A phenylalanine on the target, an HRDC domain-containing protein from Alphaproteobacteria, offered an aromatic surface within a mostly helical site of isoleucines and charged side chains. A 67-residue minibinder met that site with two helices. All structures here were computed, and each effect on binding is a judgment from a structure predictor's rating of the interface, not a measurement.

Target sequence: MSTEIRTFTIPDATAEEAQTQLSAFLRTVEVQRIETAYADGAWRVLVLFTDLRRKEESQQIEAAIAAALNGWRDKAAVQAGVTRDAVLSDDLVSEIARFAPTTEHELSIIMNARGLGAAPHGGEIVQVVRSTLDLLIDD

Starting binder: SLKEELKKILTEIFLPILKQVNEERRQLMKKVKKGDKKAKRELAELEKFASGMSALYHAIFNAIEAL

Predicted complex (target, then binder):
């Protein structure tokens, strides 16, 4: 997630319109910092923020990928007669959902970060991620 | 071991890059599905970058492994 910057000017003469625009904007973002100064008959406002819709969308996509990976690992665990954690650990489900790798090469970077070798069923894992992304982004 | 430490450092350098690539991929895919032709070109450029980034990572990883 990245911090963004946007500036507003609220002139005394048109304050109601400018305040309405600022308020509408603030409802769409997670504000990190606001700096204000009054000069030349106007308030100068600098806003550092994270786009709230983008943050919520990213969280929803991450949760959907994790749910899809859990459904996949539950089925794989039954078929192999092992626990779901033995198929893919809880921590790896979280990391794969967070990074959303779309190729086995990308998945390998995540696996290596945890000191692991190639993921068993790596192609299936990547396909779960791709399929989930295709379903969710289409709106 | 030194090999394992080098591989860990390499991975720690590339993992944040992968995260940013995949976040940008998602935003561009959304725009492409809405018909944004500029986003389609930007997504193609991002995929070339991602492929090169992954290839470089694995080339260095394999070179460390061969030491």
């Amino acid at each position: 997630m990245s911090t963004e910057i946007r500036t507003f000017t609220i002139p005394d003469a048109t304050a109601e319109e400018a305040q309405t625009q600022l308020s509408a904007f603030l409802r769409t973002v997670e504000v990190q910092r606001i700096e204000t100064a009054y000069a030349d008959g106007a308030w100068r406002v600098l806003v550092l923020f994270t786009d709230l819709r983008r943050k919520e969308e990213s969280q929803q996509i991450e949760a959907a990928i994790a749910a899809a990976l859990n459904g996949w690992r539950d089925k794989a665990a039954v078929q192999a007669g092992v626990t779901r954690d033995a198929v893919l650990s809880d921590d790896l489900v979280s990391e794969i959902a967070r990074f959303a790798p779309t190729t086995e090469h990308e998945l390998s970077i995540i696996m290596n970060a945890r000191g692991l070798g190639a993921a068993p069923h790596g192609g299936e894992i990547v396909q779960v991620v791709r399929s989930t992304l295709d379903l969710l982004i289409d709106d | 071991s030194l090999k394992e430490e080098l591989k860990k450092i390499l991975t720690e350098i590339f993992l944040p890059i992968l995260k940013q690539v995949n976040e940008e991929r998602r935003q561009l895919m959304k725009k492409v599905k809405k018909g944004d032709k500029k986003a389609k070109r930007e997504l193609a450029e991002l995929e070339k970058f991602a492929s090169g980034m992954s290839a470089l990572y694995h080339a260095i990883f394999n070179a460390i492994e061969a030491l």

Each design was made from the reference, meaning the best binder so far. Residues belong to the binder unless identified as the target's.

## Design 1: positions 27 and 54

Q to I at position 27, together with S to A at position 54, was predicted to bind more tightly, and both mutations were carried forward. On helix 1, Q27 had grazed target E57, whereas I27 grazed target R54. On helix 2, S54 had skimmed target H105, E106 and I109, while A54 settled against the histidine. L18 also gained contact with target F99. Closer nonpolar packing may have helped, but neither mutation could be credited alone.

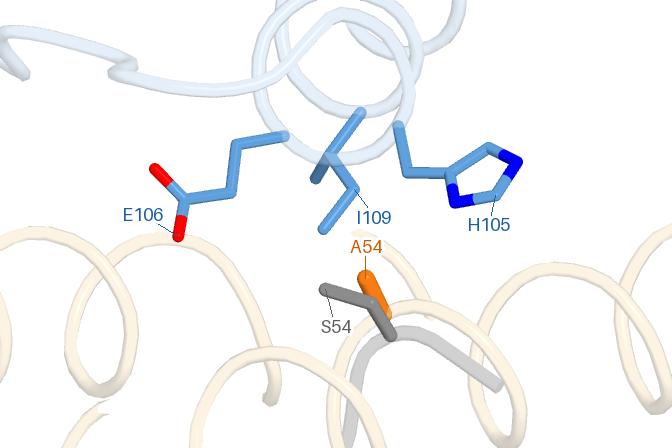
S to A at position 54, with the old side chain gray, the new one orange, and target H105, E106 and I109 blue. Throughout, dashed lines are the polar contacts of just the one model drawn; the text follows the consensus of the predictions, so the two can differ.

## Design 2: position 11

With T to H at position 11, the binder was predicted to bind more tightly and became the reference. This helix 1 threonine had rested on target A113. Histidine kept that contact, hydrogen-bonded to the alanine's backbone and reached target N112. Its longer reach and polar ring probably outweighed the packing that L15 and Y57 lost.

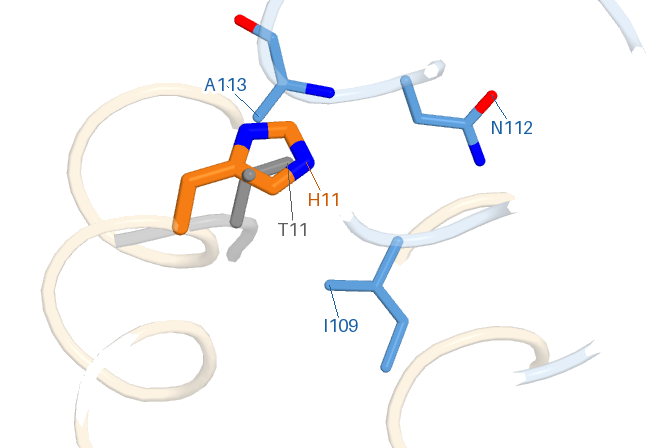
T to H at position 11, beside target I109, N112 and A113.

## Design 3: position 54

A to S at position 54 left predicted binding about the same, so alanine stayed. Both side chains only brushed target H105 and I109, and serine also brushed target E106 without forming a hydrogen bond. At least in this background, the hydroxyl seemed to matter little.

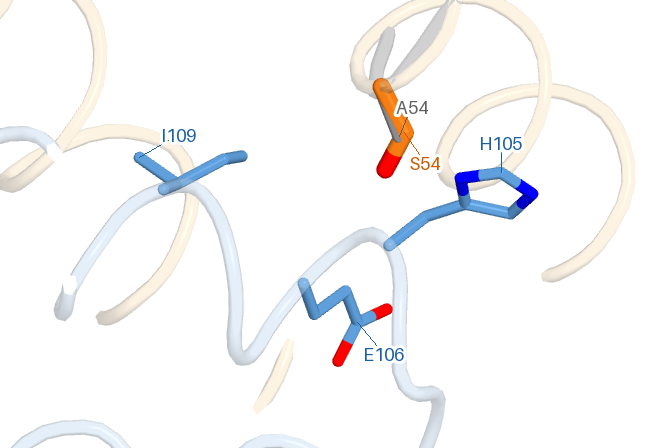
A to S at position 54, near target H105, E106 and I109.

## Design 4: positions 22 and 54

Pairing N to L at position 22 with A to T at position 54 made no clear difference to predicted binding, and neither was kept. On helix 1, N22 had hydrogen-bonded to the backbone of target F99 and A100. Leucine's side chain cannot do that, and it leaned on the phenylalanine instead, while T54 lay against target H105. New packing may have offset the lost bonds.

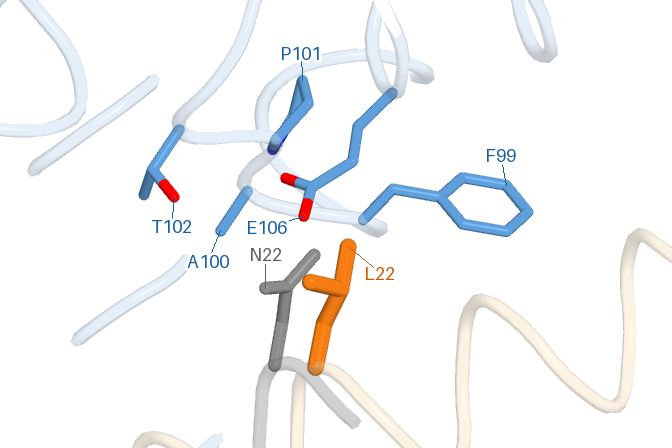
N to L at position 22, with target F99, A100, P101, T102 and E106.

## Design 5: positions 23 and 25

The design carrying E to L at position 23 and R to Q at position 25 was predicted to bind more weakly and was dropped. E23 had hydrogen-bonded to target M1 and S2, while R25 had made a hydrogen bond to target T102 and a salt bridge with target E106. Neither replacement held a lasting contact. Stripping these polar links from helix 1 was the likely cost, though each mutation's share was unknown.

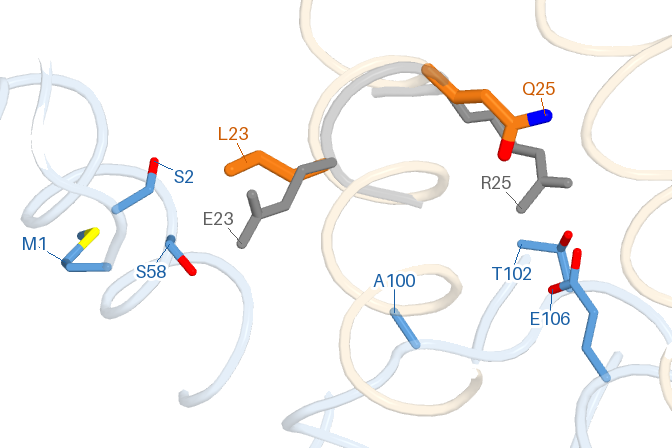
R to Q at position 25 and E to L at position 23, with target M1, S2, T102 and E106.

## Design 6: position 19

After K to A at position 19, the binder was predicted to bind about as tightly as the reference, which stood. This helix 1 lysine had touched target F99 but sat near the like charge of target R98. Alanine kept the aromatic contact without the charge, suggesting that any repulsion had cost little.

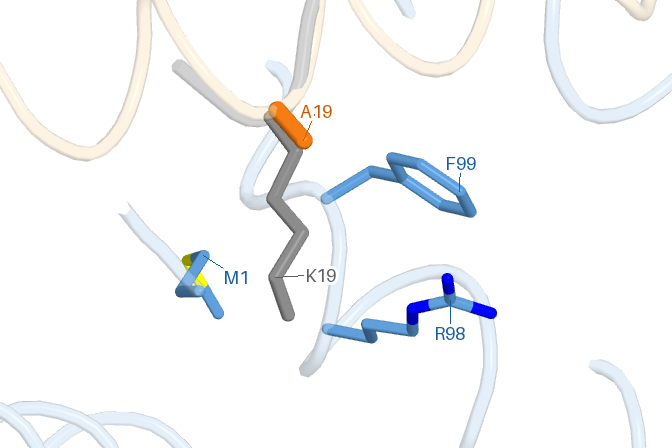
K to A at position 19, near target M1, R98 and F99.

## Design 7: position 50

A to H at position 50 was predicted to bind more weakly and was not retained. From helix 2, alanine had scarcely reached target E106, whereas histidine pressed against it and formed a hydrogen bond. Meanwhile L18, N22 and R25 lost packing with target F99, A100 and T102, respectively. The larger ring may have made its own bond at the expense of helix 1's fit.

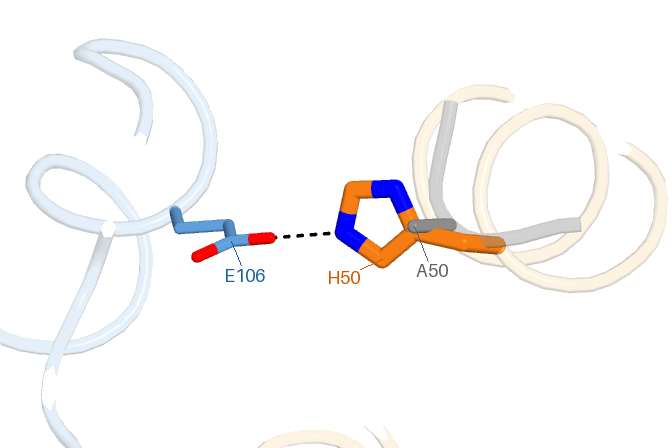
A to H at position 50, beside target E106.

## Design 8: position 19

Reversing a charge with K to E at position 19 left predicted binding essentially unchanged, and lysine remained. Glutamate stayed against target F99 and turned the like-charge pairing with target R98 into a salt bridge. Surface ion pairs often barely repay the cost of shedding water, which could explain why lysine, alanine and glutamate fared alike.

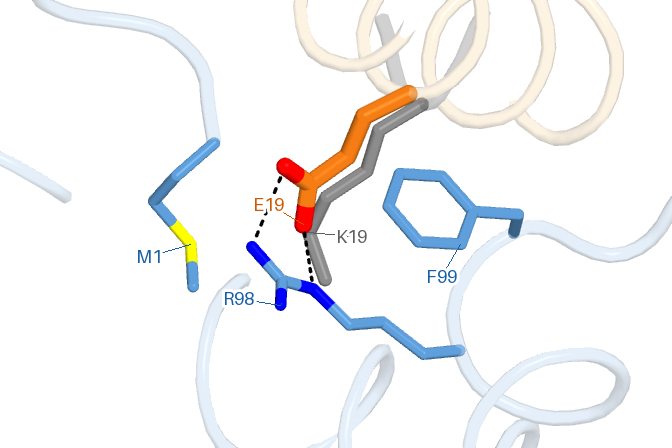
K to E at position 19, with target M1, R98 and F99.

## Design 9: positions 11 and 57

Combining H to F at position 11 with Y to F at position 57 gave a design predicted to bind far more weakly, so both were discarded. F11 still covered target N112 and A113 but lacked histidine's backbone hydrogen bond. On helix 2, F57 lay against target I109 and N112 without tyrosine's hydrogen bond to the asparagine. Since packing survived, the missing polar atoms were the likely cause, at either position or both.

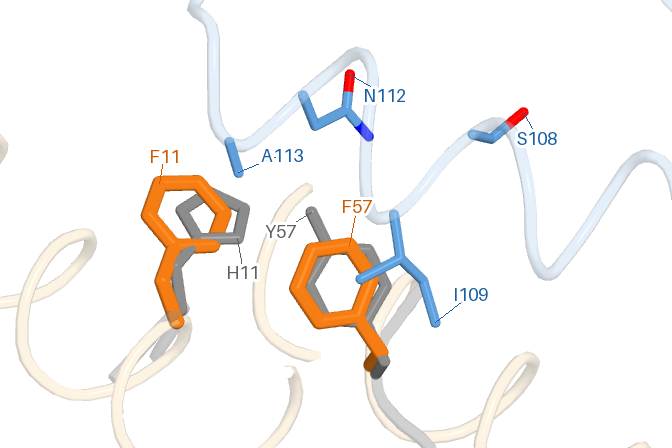
H to F at position 11 and Y to F at position 57, with target S108, I109, N112 and A113.

## Design 10: position 57

On its own, Y to L at position 57 was predicted to bind far more weakly, and tyrosine stayed. Y57 had laid its ring on target I109 and hydrogen-bonded to target N112. Leucine has neither ring nor hydroxyl, a plausible reason for the drop, but the model could not place this design reliably, so its new contacts were unknown.

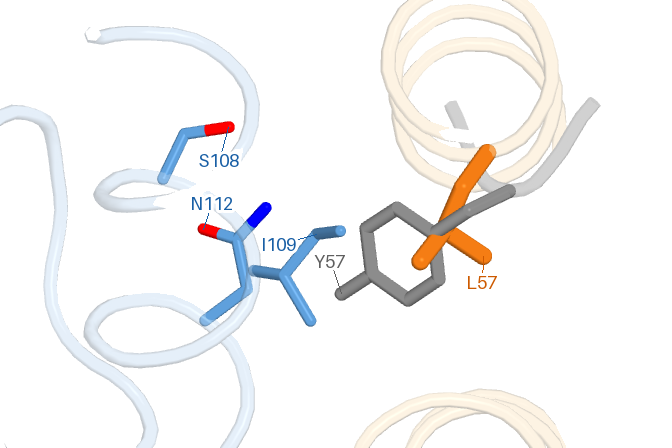
Y to L at position 57, near target S108, I109 and N112.

## Design 11: positions 11 and 18

With H to R at position 11 and L to I at position 18, the binder was predicted to bind far more weakly, and the reference held. Arginine preserved the backbone hydrogen bond to target A113 but lost touch with target N112. On helix 1, L18 had nestled among target F99, E106 and I110, whereas I18 met only target I109. Isoleucine branches closer to the backbone and may have fitted that patch poorly, although arginine could also have contributed.

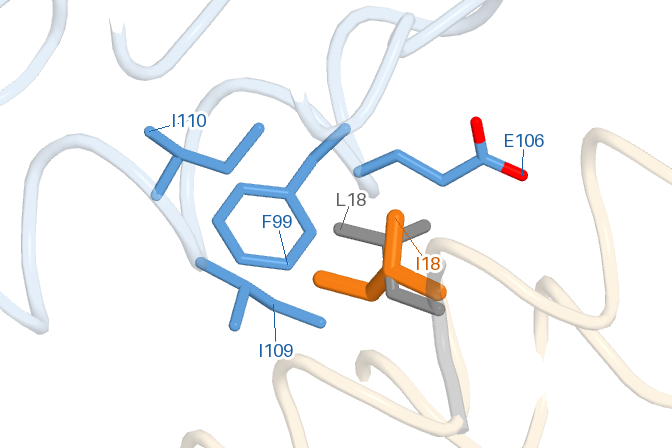
L to I at position 18, among target F99, E106, I109 and I110.

## Design 12: position 61

F to W at position 61 was predicted to bind about as tightly as the reference and was not adopted. Either ring rested on target N112 from helix 2. The larger indole found no additional partner, so its extra surface apparently went unused.

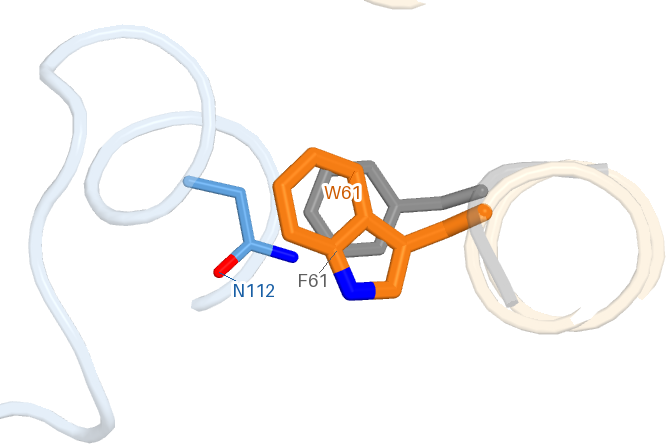
F to W at position 61, beside target N112.

## Design 13: positions 18 and 61

A design joining L to A at position 18 with F to W at position 61 was predicted to bind far more weakly and was set aside. Alanine lost leucine's contacts with target F99, E106 and I110, and N22 lost its hydrogen bond to the backbone of target A100. W61 still touched target N112. Because tryptophan alone had been neutral, the loss pointed to position 18, where a methyl group probably left the hydrophobic patch unfilled.

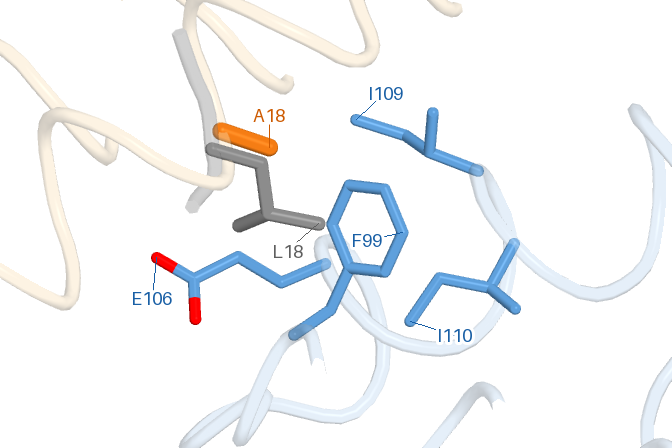
L to A at position 18, with target F99, E106, I109 and I110.

## Design 14: position 26

R to F at position 26 was predicted to bind more tightly, making this design the reference. From helix 1, arginine had formed a salt bridge with target E57 and touched target I61. Phenylalanine gave up the bridge, kept the isoleucine contact and added target L133, L136 and I137. Nearby, M29 gained contact with target L133, and K33 with target D138. This cluster of nonpolar side chains probably suited an aromatic ring better than a charged group.

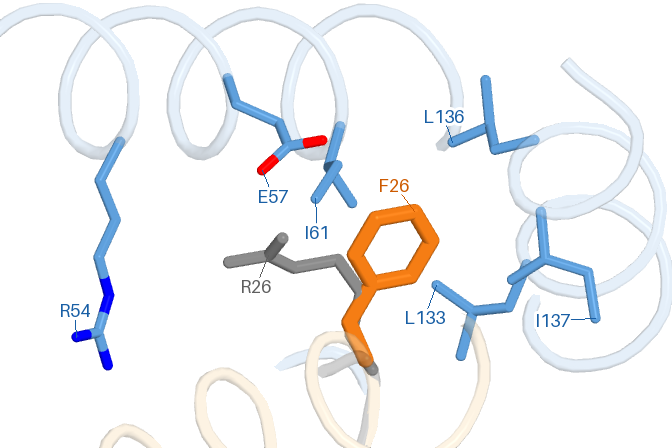
R to F at position 26, with target E57, I61, L133, L136 and I137.

## Design 15: position 54

In the F26 background, A to S at position 54 had no appreciable effect on predicted binding, and alanine was retained. Serine again added only a glancing approach to target E106 alongside faint contacts with target H105 and I109, consistent with a tolerant position.

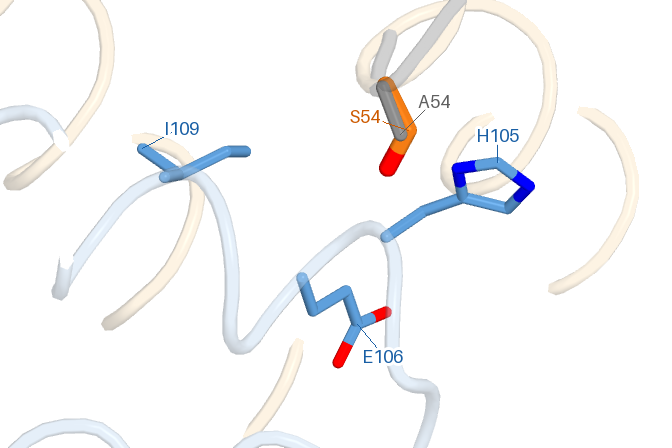
A to S at position 54, alongside target H105, E106 and I109.

## Design 16: position 57

Given Y to W at position 57, the binder was predicted to bind more weakly, so the reference stayed. Tryptophan covered target I109 and N112 but did not reproduce tyrosine's hydrogen bond to the latter. Neighbouring H58 also switched its hydrogen bond from the backbone of target H105 to target S108. Every replacement for Y57 had lacked its hydroxyl, suggesting that bulk alone was insufficient.

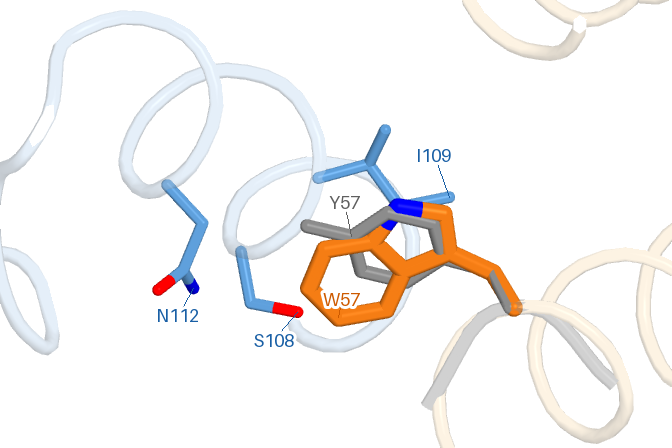
Y to W at position 57, near target S108, I109 and N112.

## Design 17: positions 18 and 30

L to Y at position 18 plus K to T at position 30 was predicted to bind more weakly, and neither went forward. Tyrosine retained leucine's partners, added target I109, and hydrogen-bonded to target E106 and the backbone of target F99. Farther along helix 1, threonine lost lysine's salt bridge with target E57 and its contact with target I137. R25 also lost its hydrogen bond to target T102. The cost could have come from removing lysine, accommodating tyrosine, or both.

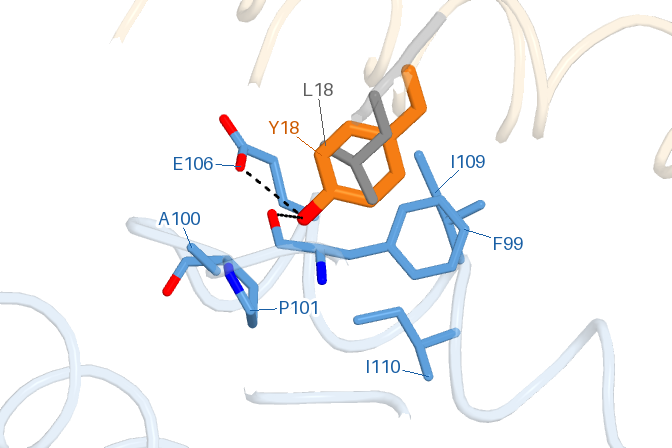
L to Y at position 18, among target F99, E106, I109 and I110.

## Design 18: positions 22 and 27

Predicted binding held roughly level with N to L at position 22 and I to Q at position 27, leaving the reference in place. Leucine kept asparagine's contact with target A100 and added target F99. Where I27 had grazed target R54, glutamine rested against it and hydrogen-bonded to target E57. Both starting residues from design 1 had thus returned in separate designs without a clear penalty, so the source of that early gain remained unresolved.

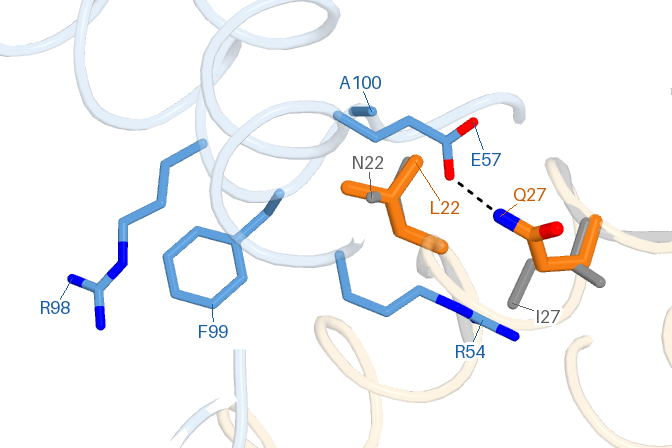
N to L at position 22 and I to Q at position 27, with target R54, E57, F99 and A100.

## The best design and what the target wanted

Design 14 was the best overall, with a confidently modelled interface, and was predicted to bind far more tightly than the start. It carried T to H at position 11, R to F at position 26, Q to I at position 27 and S to A at position 54.

Final binder: SLKEELKKILHEIFLPILKQVNEERFILMKKVKKGDKKAKRELAELEKFASGMAALYHAIFNAIEAL

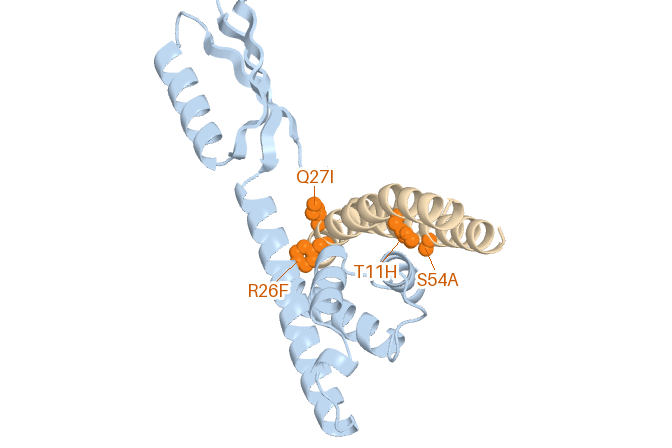
The whole final complex, with the target pale blue, the binder pale orange, and side chains that differ from the start as orange spheres.

The predictions favored hydrophobic anchors on helix 1: leucine at position 18 against target F99 and I110, and phenylalanine at position 26 against target I61, L133, L136 and I137. Around target N112 and A113, they favored rings able to hydrogen-bond, namely histidine at position 11 and tyrosine at position 57. They also supported keeping E23 near the target's N terminus, and R25 and K30 opposite target E106 and E57, though that evidence came only from paired mutations.

Positions 19, 22, 54 and 61 appeared tolerant of the substitutions tried. The predictions argued against shrinking or reshaping L18, replacing Y57, or putting a bulky histidine at position 50, and an added hydrogen bond or salt bridge did not reliably bring tighter predicted binding.